Engineer: The target is a pyocin activator PrtN family protein from unclassified Pseudomonas, and the binder is a nanobody. Each chain is numbered sequentially.

Target sequence: MKTTLQLLQERWKVNSLPLYVVRRKYLKSIETEKHLRELIRSGAIQLPTFKLYDSRRAPLHVRLADLAAYLDARAEQAA

Starting nanobody sequence: EVQLVESGGGLVQAGGSLRLSCVASGIDISDDIMAWYRQPPGNERDWVATIFESLRIYADSVKGRFTVSRDNAKNTLYLQMNSLEPEDTATYYCWDTDYDIWGQGTLVTVSS

Co-folded model of the target and the binder:
């Protein structure tokens, strides 16, 4: 039986994804990255983010493990 | 019916280039996570490249030589293969990871 993380790893082949990819693929109902960042900052969406390097311009990333945990938590809450 | 059809394969000498196409019908692939895989003779399918939006990621063995792209108006995925080596000889498949649909493949043979 494959875990959520294993399924994500099969599709993406990387350890993290840019936040815009996560929004477009997994959080489509949130219409802008700005709004998604606001929801993450407020705690309404519990999805840890990070930058690959220190820069104001560096894009936010999400680890696949954290995305998997988020998706599992959402499925549990909906049940 | 939903279908992916690869084309553009053939025989090419080492150092040469080929461009593969994967035309989708019955679905719109513009928002899908699409991938190229290849199956060398007598071996399992190996991952080559993945594309979604502006994100493009590649297997280490093809980085710098292969480029994945798509043309959403033509509902087509591409793989540009440069500096081909005999080890690139394989049947190349496209995969729509959202619908879990594979094409039938196109054979690339790289001779020395």
């Amino acid at each position: 039986m494959k875990t959520t993380l294993q399924l994500l790893q099969e599709r993406w082949k990387v350890n993290s994804l840019p936040l815009y990819v996560v929004r477009r693929k997994y959080l489509k109902s949130i219409e802008t990255e700005k709004h998604l960042r606001e929801l993450i900052r407020s705690g309404a969406i519990q999805l840890p983010t990070f930058k690959l390097y220190d820069s104001r311009r560096a894009p936010l990333h999400v680890r696949l493990a954290d995305l998997a945990a988020y998706l599992d938590a959402r499925a549990e809450q909906a049940a | 019916e939903v279908q992916l059809v690869e084309s553009g394969g053939g025989l090419v000498q080492a150092g040469g280039s080929l461009r593969l196409s994967c035309v989708a019908s019955g679905i719109d692939i513009s928002d899908d996570i699409m991938a190229w895989y290849r199956q060398p003779p007598g071996n399992e399918r190996d991952w080559v490249a993945t594309i979604f939006e502006s994100l493009r990621i590649y297997a280490d063995s093809v980085k710098g030589r292969f480029t994945v792209s798509r043309d959403n108006a033509k509902n087509t995925l591409y793989l540009q293969m440069n500096s081909l080596e005999p080890e690139d000889t394989a049947t190349y498949y496209c995969w729509d990871t959202d619908y879990d649909i594979w094409g039938q493949g196109t054979l690339v043979t790289v001779s020395s």

Structures and effects alike are calculated from modelled interfaces; none of them is measured in an experiment.

Does Asp28Thr + Leu55Phe + Thr97Ala disrupt the binder's association with the target?

Analyst: Yes, association is predicted to be strongly disrupted, so the starting design remains the running best. There, Leu55 in the CDR2 loop packs against the target's Trp12, Pro18 and Val21, while its backbone hydrogen-bonds to Tyr20. Thr97 in CDR3 hydrogen-bonds to the target's Arg11, and Asp28 in CDR1 has no lasting contact. With all three changed, the model finds no placement it trusts, so there are no new contacts to read. The loss belongs to the trio; nothing here singles out one member.

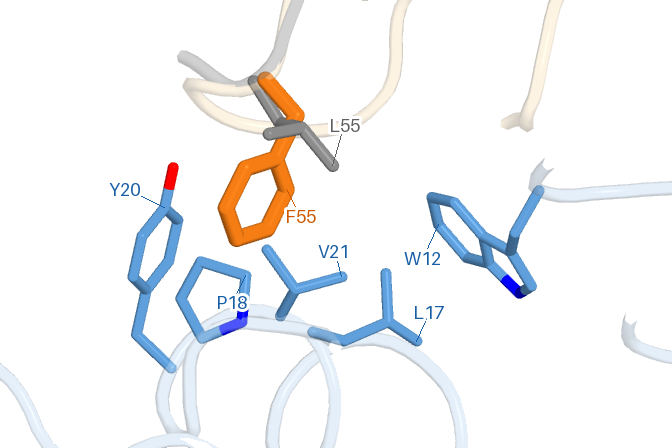
Close-up of Leu55Phe laid onto the earlier design's pose, with the old side chain gray, the new one orange and the target's Trp12, Leu17, Pro18, Tyr20 and Val21 blue. Here and below, any dashes link polar atoms that lie close in one sampled model; the text counts only contacts that most of the models share.

Engineer: Is binding to the target worse or better with Asp32His + Phe52Leu + Thr97Glu, again on the starting design?

Analyst: Worse, by a large predicted margin; the running best is unchanged. Phe52, in CDR2, lies against the target's Trp12, Val21, Arg24 and Lys25. Asp32, in CDR1, only grazes Lys25, and Thr97 holds its hydrogen bond to Arg11. The edited design has no dependable pose. Leucine is still greasy but lacks phenylalanine's aromatic ring, which may weaken that central packing, though the other two edits could equally be at fault.

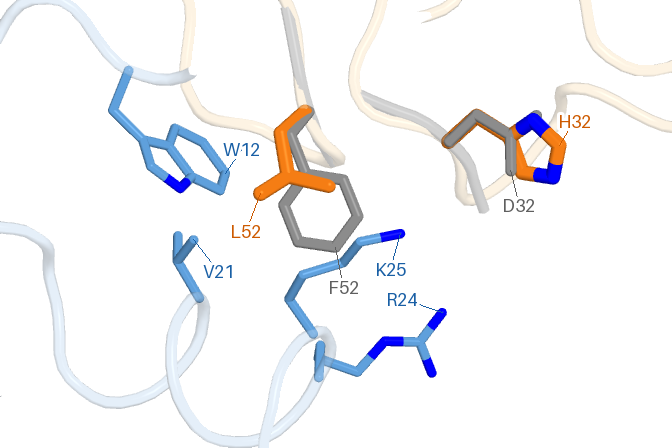
Close-up of Phe52Leu and Asp32His laid onto the earlier design's pose, with the target's Trp12, Val21, Arg24 and Lys25.

Engineer: Evaluate how Asp31Val + Leu55Arg + Ile57Leu affects this binder compared with the running best.

Analyst: It probably underperforms the reference by a wide margin, and the starting design stands. Asp31, in CDR1, forms salt bridges with the target's Arg24 and Lys28; valine has no charge to do so. Leu55 sits on the greasy Trp12, Pro18 and Val21 surface, and nearby Ile57 packs on Trp12 and Val14. No trustworthy pose emerges. A charged arginine in a greasy patch is a plausible problem, but the three edits are not separated.

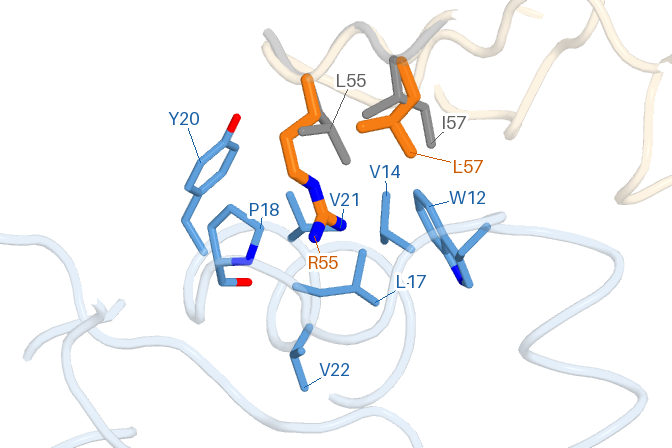
Close-up of Leu55Arg and Ile57Leu laid onto the earlier design's pose, with surrounding target residues including Trp12, Val14, Pro18 and Val21.

Engineer: I'm tempted to drop Asp31Arg + Phe52Leu + Ser54Ala from the panel. Would that mean missing a better binder?

Analyst: No, drop it; binding is predicted to decline sharply from the running best. Asp31 starts out paired with the target's Arg24 and Lys28, so arginine there would put positive charge beside positive charge. Phe52 gives up its ring, and Ser54, in CDR2, loses the hydroxyl behind its hydrogen bond to Tyr20. The model cannot place this design reliably. Charge repulsion is a likely contributor, but blame stays shared.

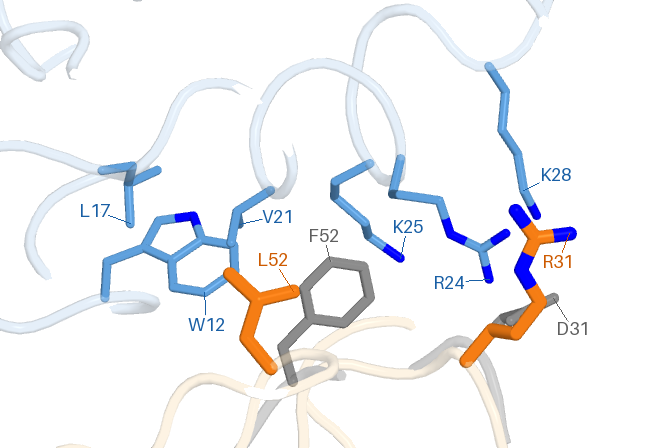
Close-up of Phe52Leu and Asp31Arg laid onto the earlier design's pose, with target residues including Trp12, Arg24, Lys25 and Lys28.

Engineer: Does Asp100Asn disrupt the binder's association with the target?

Analyst: No, association is predicted to be essentially unaffected, and the edit is not carried forward. Asp100 is in CDR3 but has no steady contact with the target, and neither does Asn100. Removing its negative charge therefore probably costs little because no target partner depends on it.

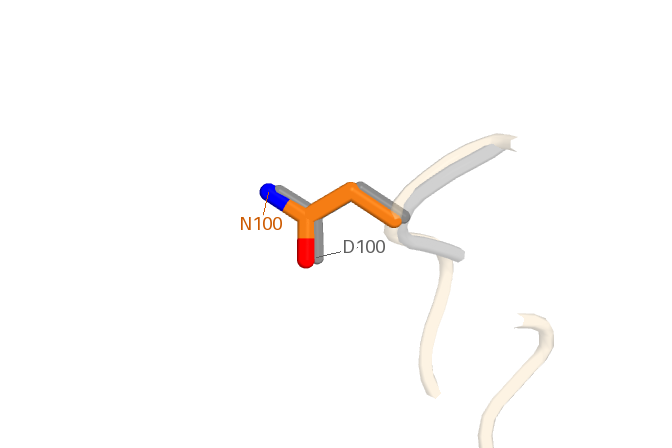
Close-up of Asp100Asn, with no target residue close enough to be drawn.

Engineer: Is binding to the target worse or better with Thr97Gln?

Analyst: Worse, plainly though not drastically, according to the predictions; the starting design stays in front. Thr97's hydrogen bond to the target's Arg11 gives way to one from the Gln97 side chain to Arg11's backbone, with some packing on the same residue. Elsewhere, framework residue Tyr37 loses its hydrogen bond to the target's Lys13. The longer side chain keeps hold of Arg11, so the decline may reflect a small rearrangement that costs the Lys13 contact.

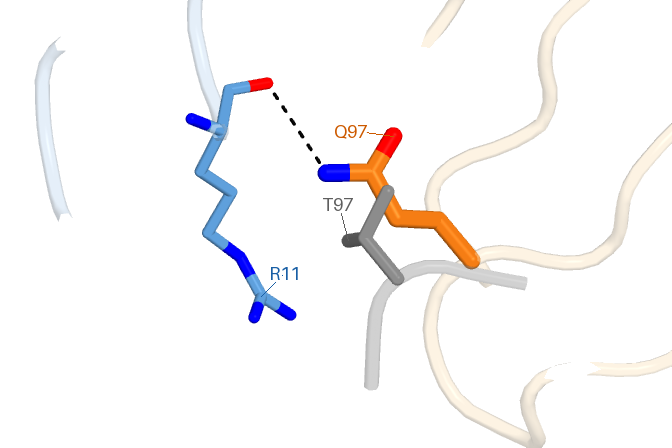
Close-up of Thr97Gln beside the target's Arg11.

Engineer: Evaluate how Thr97Val affects this binder compared with the running best.

Analyst: It probably underperforms the reference by a large margin, so Thr97 stays. Valine is close to threonine in size but has no hydroxyl, so its side chain cannot make the hydrogen bond to the target's Arg11. No convincing pose is found. Losing that polar contact may contribute, but one hydrogen bond hardly accounts for so large a drop.

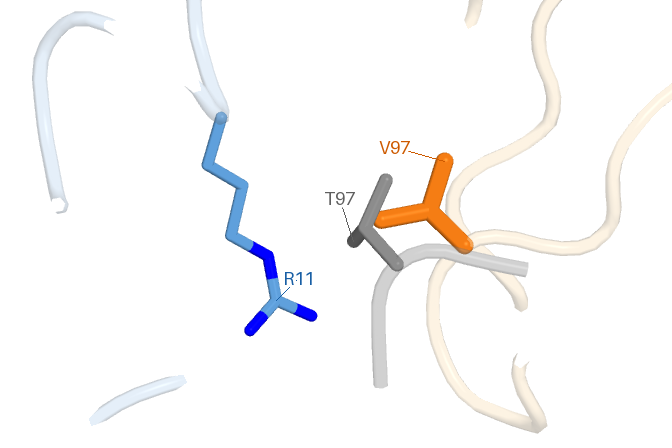
Close-up of Thr97Val beside the target's Arg11.

Engineer: I'm tempted to drop Leu55Lys from the panel. Would that mean missing a better binder?

Analyst: No, drop it; binding is predicted to decline greatly, and the running best holds. Leu55 offers a greasy side chain to the target's Trp12, Pro18 and Val21. Lysine brings a positive charge to that surface, and the model loses any reliable placement. As this is the only edit, the predicted loss is its own, probably because the charge suits the greasy patch poorly.

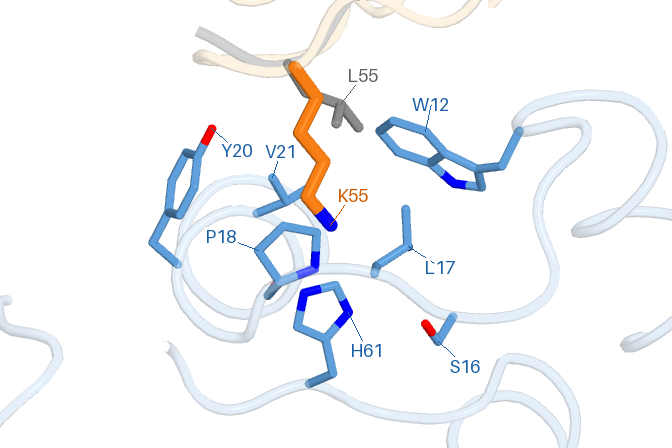
Close-up of Leu55Lys laid onto the earlier design's pose, with target residues including Trp12, Pro18, Tyr20 and Val21.

Engineer: Does Thr97Val + Tyr99Asn + Asp100Asn disrupt the binder's association with the target?

Analyst: Yes, association is predicted to be heavily disrupted relative to the starting design, still the running best. All three positions are in CDR3, but only Thr97 has a steady target contact, its hydrogen bond to Arg11. The combination yields no credible pose. Thr97Val alone already brings a large predicted loss and Asp100Asn alone changes little, so valine is a likely source of the trouble. Tyr99Asn's own effect remains unknown.

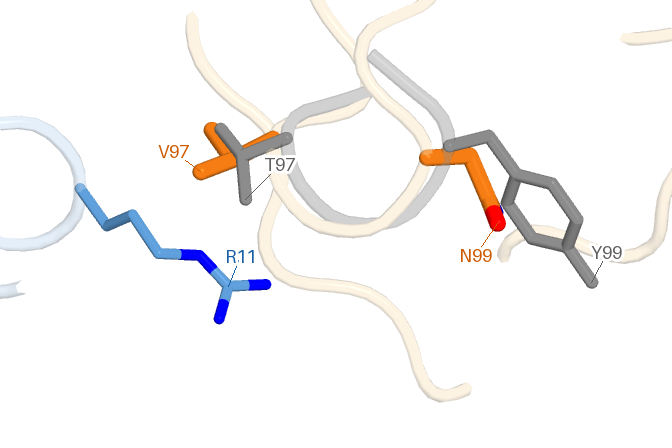
Close-up of Thr97Val and Tyr99Asn laid onto the earlier design's pose, with the target's Arg11.

Engineer: Is binding to the target worse or better with Asp32Asn + Ser54Pro + Leu55Phe?

Analyst: Worse, and markedly so in the predictions; nothing is carried forward. Ser54 gives up its hydrogen bond to the target's Tyr20, since proline's side chain has no hydroxyl. Asp32 only brushes Lys25, while residue 55 faces Trp12, Pro18 and Val21. Without a dependable pose, Phe55's new contacts cannot be judged. Proline also stiffens a loop, which may matter here, but the edits are not isolated.

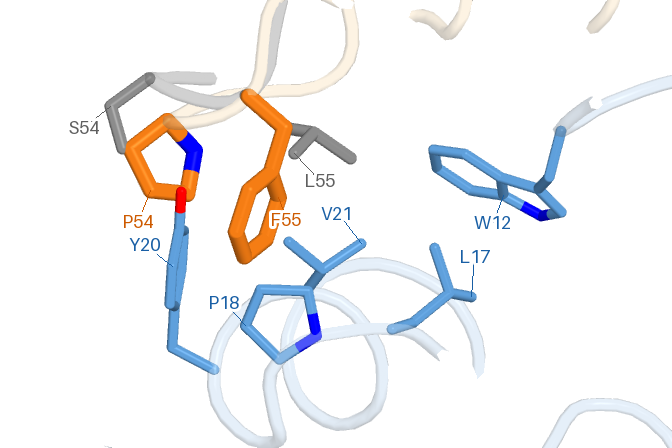
Close-up of Leu55Phe and Ser54Pro laid onto the earlier design's pose, with the target's Trp12, Leu17, Pro18, Tyr20 and Val21.

Engineer: Evaluate how Glu53Arg affects this binder compared with the running best.

Analyst: It probably underperforms the reference severely, leaving the starting design in place. Glu53, in CDR2, packs on the target's Arg24 and forms a salt bridge with it. Arginine reverses the charge, so attraction would become repulsion. The model finds no pose it can support, and this single edit carries the whole predicted loss.

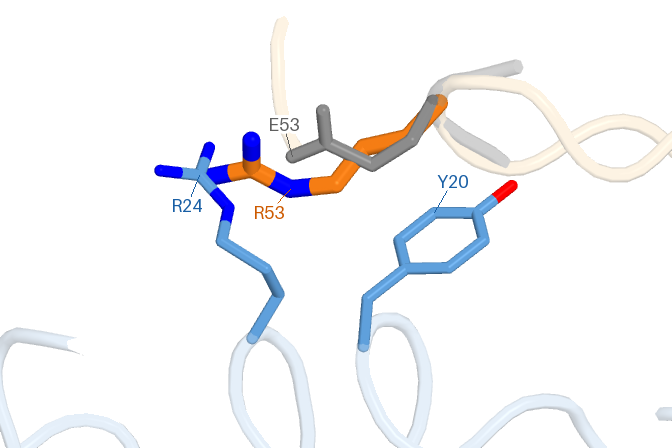
Close-up of Glu53Arg laid onto the earlier design's pose, with the target's Tyr20 and Arg24.

Engineer: I'm tempted to drop Thr97Tyr from the panel. Would that mean missing a better binder?

Analyst: No, drop it; binding is predicted to fall far below the running best. The small Thr97 hydrogen-bonds to the target's Arg11. Tyrosine also has a hydroxyl, but on a much larger aromatic side chain, and no reliable pose results. Bulk is a reasonable suspect at this CDR3 position, though it cannot explain the loss with similarly sized valine.

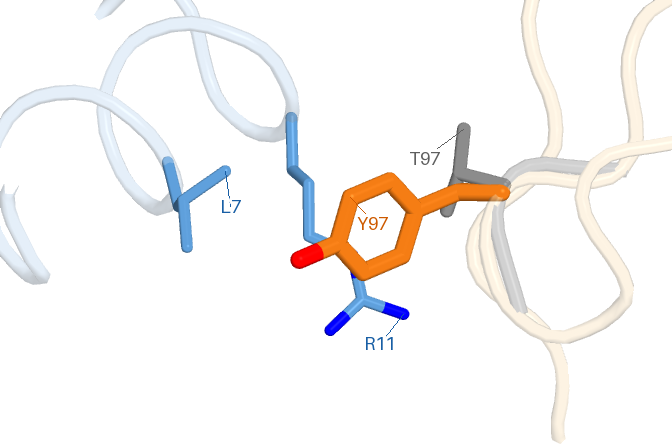
Close-up of Thr97Tyr laid onto the earlier design's pose, with the target's Leu7 and Arg11.

Engineer: Does Thr50Trp + Glu53Tyr + Thr97Asp disrupt the binder's association with the target?

Analyst: Yes, association is predicted to be strongly disrupted, and the starting design stays ahead. Glu53Tyr removes the negative charge that pairs with the target's Arg24. Thr50, also in CDR2, makes only slight contact with Arg11, where tryptophan adds much bulk. Thr97Asp puts a negative charge near Arg11, which might look favorable, yet the full set gives no trusted pose. Losing the Glu53 salt bridge probably hurts, but the edits' shares are unknown.

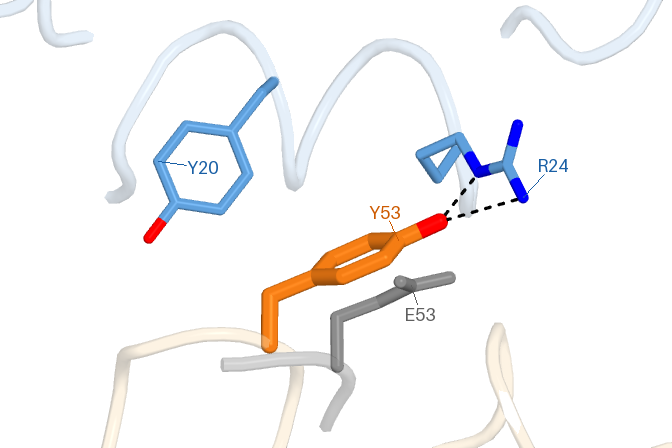
Close-up of Glu53Tyr, with the target's Tyr20 and Arg24.

Engineer: Is binding to the target worse or better with Leu55Phe as the only edit?

Analyst: Better, by a large predicted margin. The starting design plus Leu55Phe becomes the running best. Phe55 keeps the packing on the target's Trp12, Pro18 and Val21 and adds Leu17. In exchange, its backbone hydrogen bond to Tyr20 disappears, as do Ser54's hydrogen bond to Tyr20 and Asp31's salt bridge with Arg24. The broader aromatic side chain probably covers this greasy patch well enough to outweigh those polar losses.

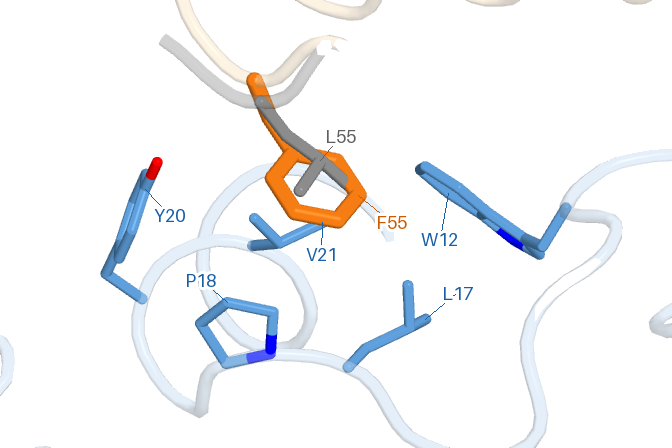
Close-up of Leu55Phe, with the target's Trp12, Leu17, Pro18, Tyr20 and Val21.

Engineer: With Phe55 now in place, evaluate how Ile33Pro + Ser54Leu + Asp98Ser affects this binder compared with the running best.

Analyst: It probably underperforms the reference by a wide margin, so only Leu55Phe stays. Ile33, in CDR1, packs on the target's Trp12 and Lys25. Asp98, in CDR3, has salt bridges with Arg11 and Lys25, which uncharged serine cannot form. Ser54 now only skims Tyr20. No solid pose survives. The lost charge pairing is one likely cause, but the three edits act together.

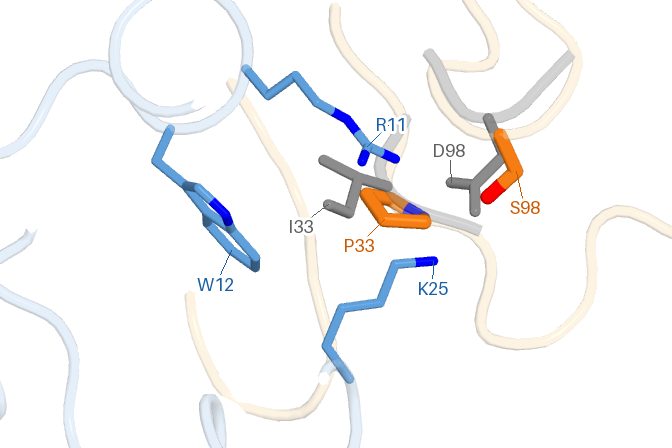
Close-up of Ile33Pro and Asp98Ser laid onto the earlier design's pose, with the target's Arg11, Trp12 and Lys25.

Engineer: I'm tempted to drop Asp28Thr + Arg56Lys + Thr97Ala from the panel. Would that mean missing a better binder?

Analyst: Yes, keep it; it is predicted to bind plainly better. All three edits join Leu55Phe in the new running best. Ala97 replaces the threonine's hydrogen bond to the target's Arg11 with one from its own backbone. Ile33 gains packing on Arg11, while Asp98 loses its salt bridge there but keeps Lys25. Neither Thr28 nor Lys56 has a steady contact. Oddly, this design differs from the failed opening trio only by Arg56Lys, and the contacts don't explain that contrast. The gain belongs to the set.

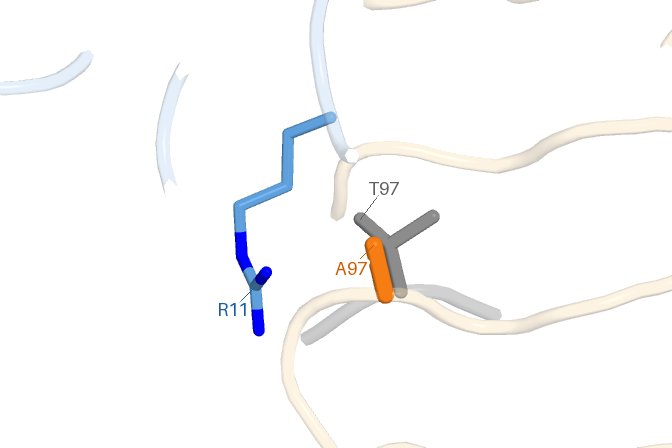
Close-up of Thr97Ala beside the target's Arg11.

Engineer: Does Ile57Leu disrupt the binder's association with the target when made on that new running best?

Analyst: Yes, association is predicted to be strongly disrupted, so Ile57 stays. In CDR2, Ile57 packs on the target's Trp12 and Val14. Leu57 has no steady target contact, and the whole binder shifts in the model. Both residues are greasy and similar in size, so the difference in side-chain shape may matter here.

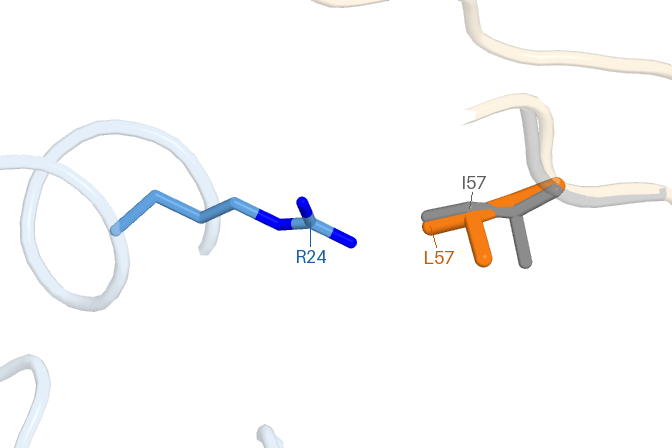
Close-up of Ile57Leu, with the old binder laid onto the new pose and the target's Arg24 shown.

Engineer: Is binding to the target worse or better with Thr28Asp + Phe55Leu + Ala97Val?

Analyst: Worse, by a large predicted margin; the running best keeps Thr28, Phe55 and Ala97. Leu55 loses Leu17 but regains its backbone hydrogen bond to the target's Tyr20. Salt bridges return from Asp31 to Arg24 and from Asp98 to Arg11, as does Ser54's hydrogen bond to Tyr20. Val97 packs on Arg11, while Ile57 loses Trp12. Reduced greasy packing may outweigh the recovered polar contacts, but the contacts alone don't settle it, and the edits are not separated.

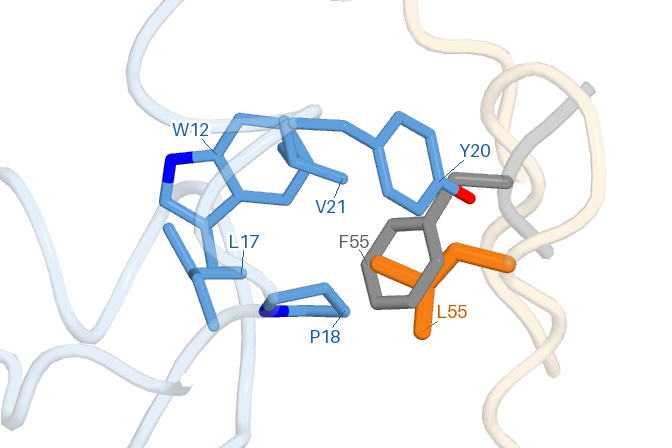
Close-up of Phe55Leu, with the target's Trp12, Leu17, Pro18, Tyr20 and Val21.

Engineer: Evaluate how Asp98Met affects this binder compared with the running best.

Analyst: It probably underperforms the reference severely, and Asp98 is retained. In the running best, this CDR3 residue forms a salt bridge with the target's Lys25. Methionine is uncharged and cannot replace it, and the model no longer finds a reliable pose. Loss of that charge pairing is the likely reason.

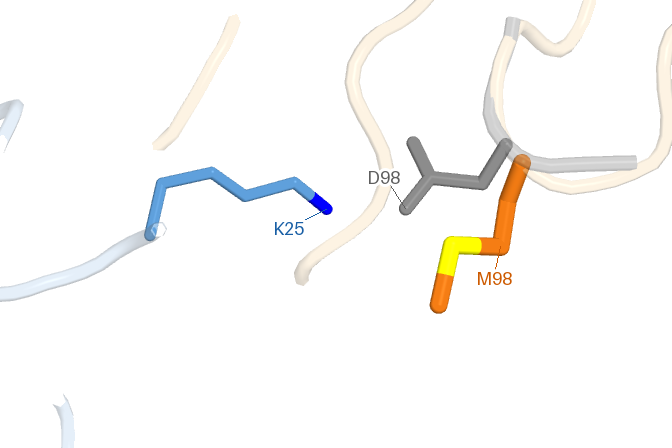
Close-up of Asp98Met laid onto the earlier design's pose, with the target's Lys25.

Engineer: Which design finishes as the overall best?

Analyst: The one carrying Asp28Thr, Leu55Phe, Arg56Lys and Thr97Ala, predicted to bind far better than the start.

Final nanobody sequence: EVQLVESGGGLVQAGGSLRLSCVASGITISDDIMAWYRQPPGNERDWVATIFESFKIYADSVKGRFTVSRDNAKNTLYLQMNSLEPEDTATYYCWDADYDIWGQGTLVTVSS

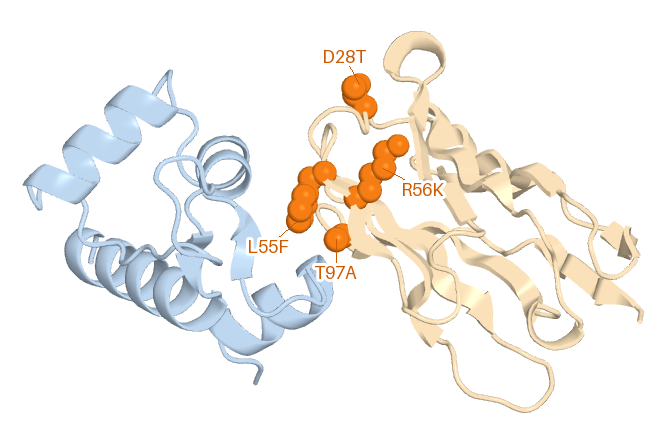
The whole final complex, with the target pale blue, the binder pale orange and the side chains that differ from the start shown as orange spheres.

Engineer: What does this target want from a binder?

Analyst: The predictions favor a greasy CDR2 surface flanked by negative charges. Phe55 suits the target's Trp12, Leu17, Pro18 and Val21; avoid lysine there, and be wary of arginine, which appears only in a failed combination. Even Phe55 does not rescue every set of edits. Keep Ile57 against Trp12 and Val14, since leucine fails alone. Phe52 and Ile33 also pack on this region; their replacements fail only in company, so the case for keeping them is less certain.

Around the target's positive residues, favor Glu53 facing Arg24 and Asp98 facing Lys25. Reversing the first charge or removing the second is predicted to be very costly. Asp31 is less clear: valine and arginine fail only in combinations, and the best design uses its backbone to reach Lys25 instead of a salt bridge.

At position 97, near Arg11, favor threonine or, within the final set, alanine. Glutamine, valine and tyrosine each lose ground alone, and the acidic residues fail in combinations; no single property explains them all. Ser54's hydrogen bond to Tyr20 seems dispensable, though its replacements appear only in losing sets. Asp100 tolerates asparagine. Tyr37 and Trp47 meet Lys13, and Trp95 meets Glu10, but those three are untested, so keeping them is the cautious choice.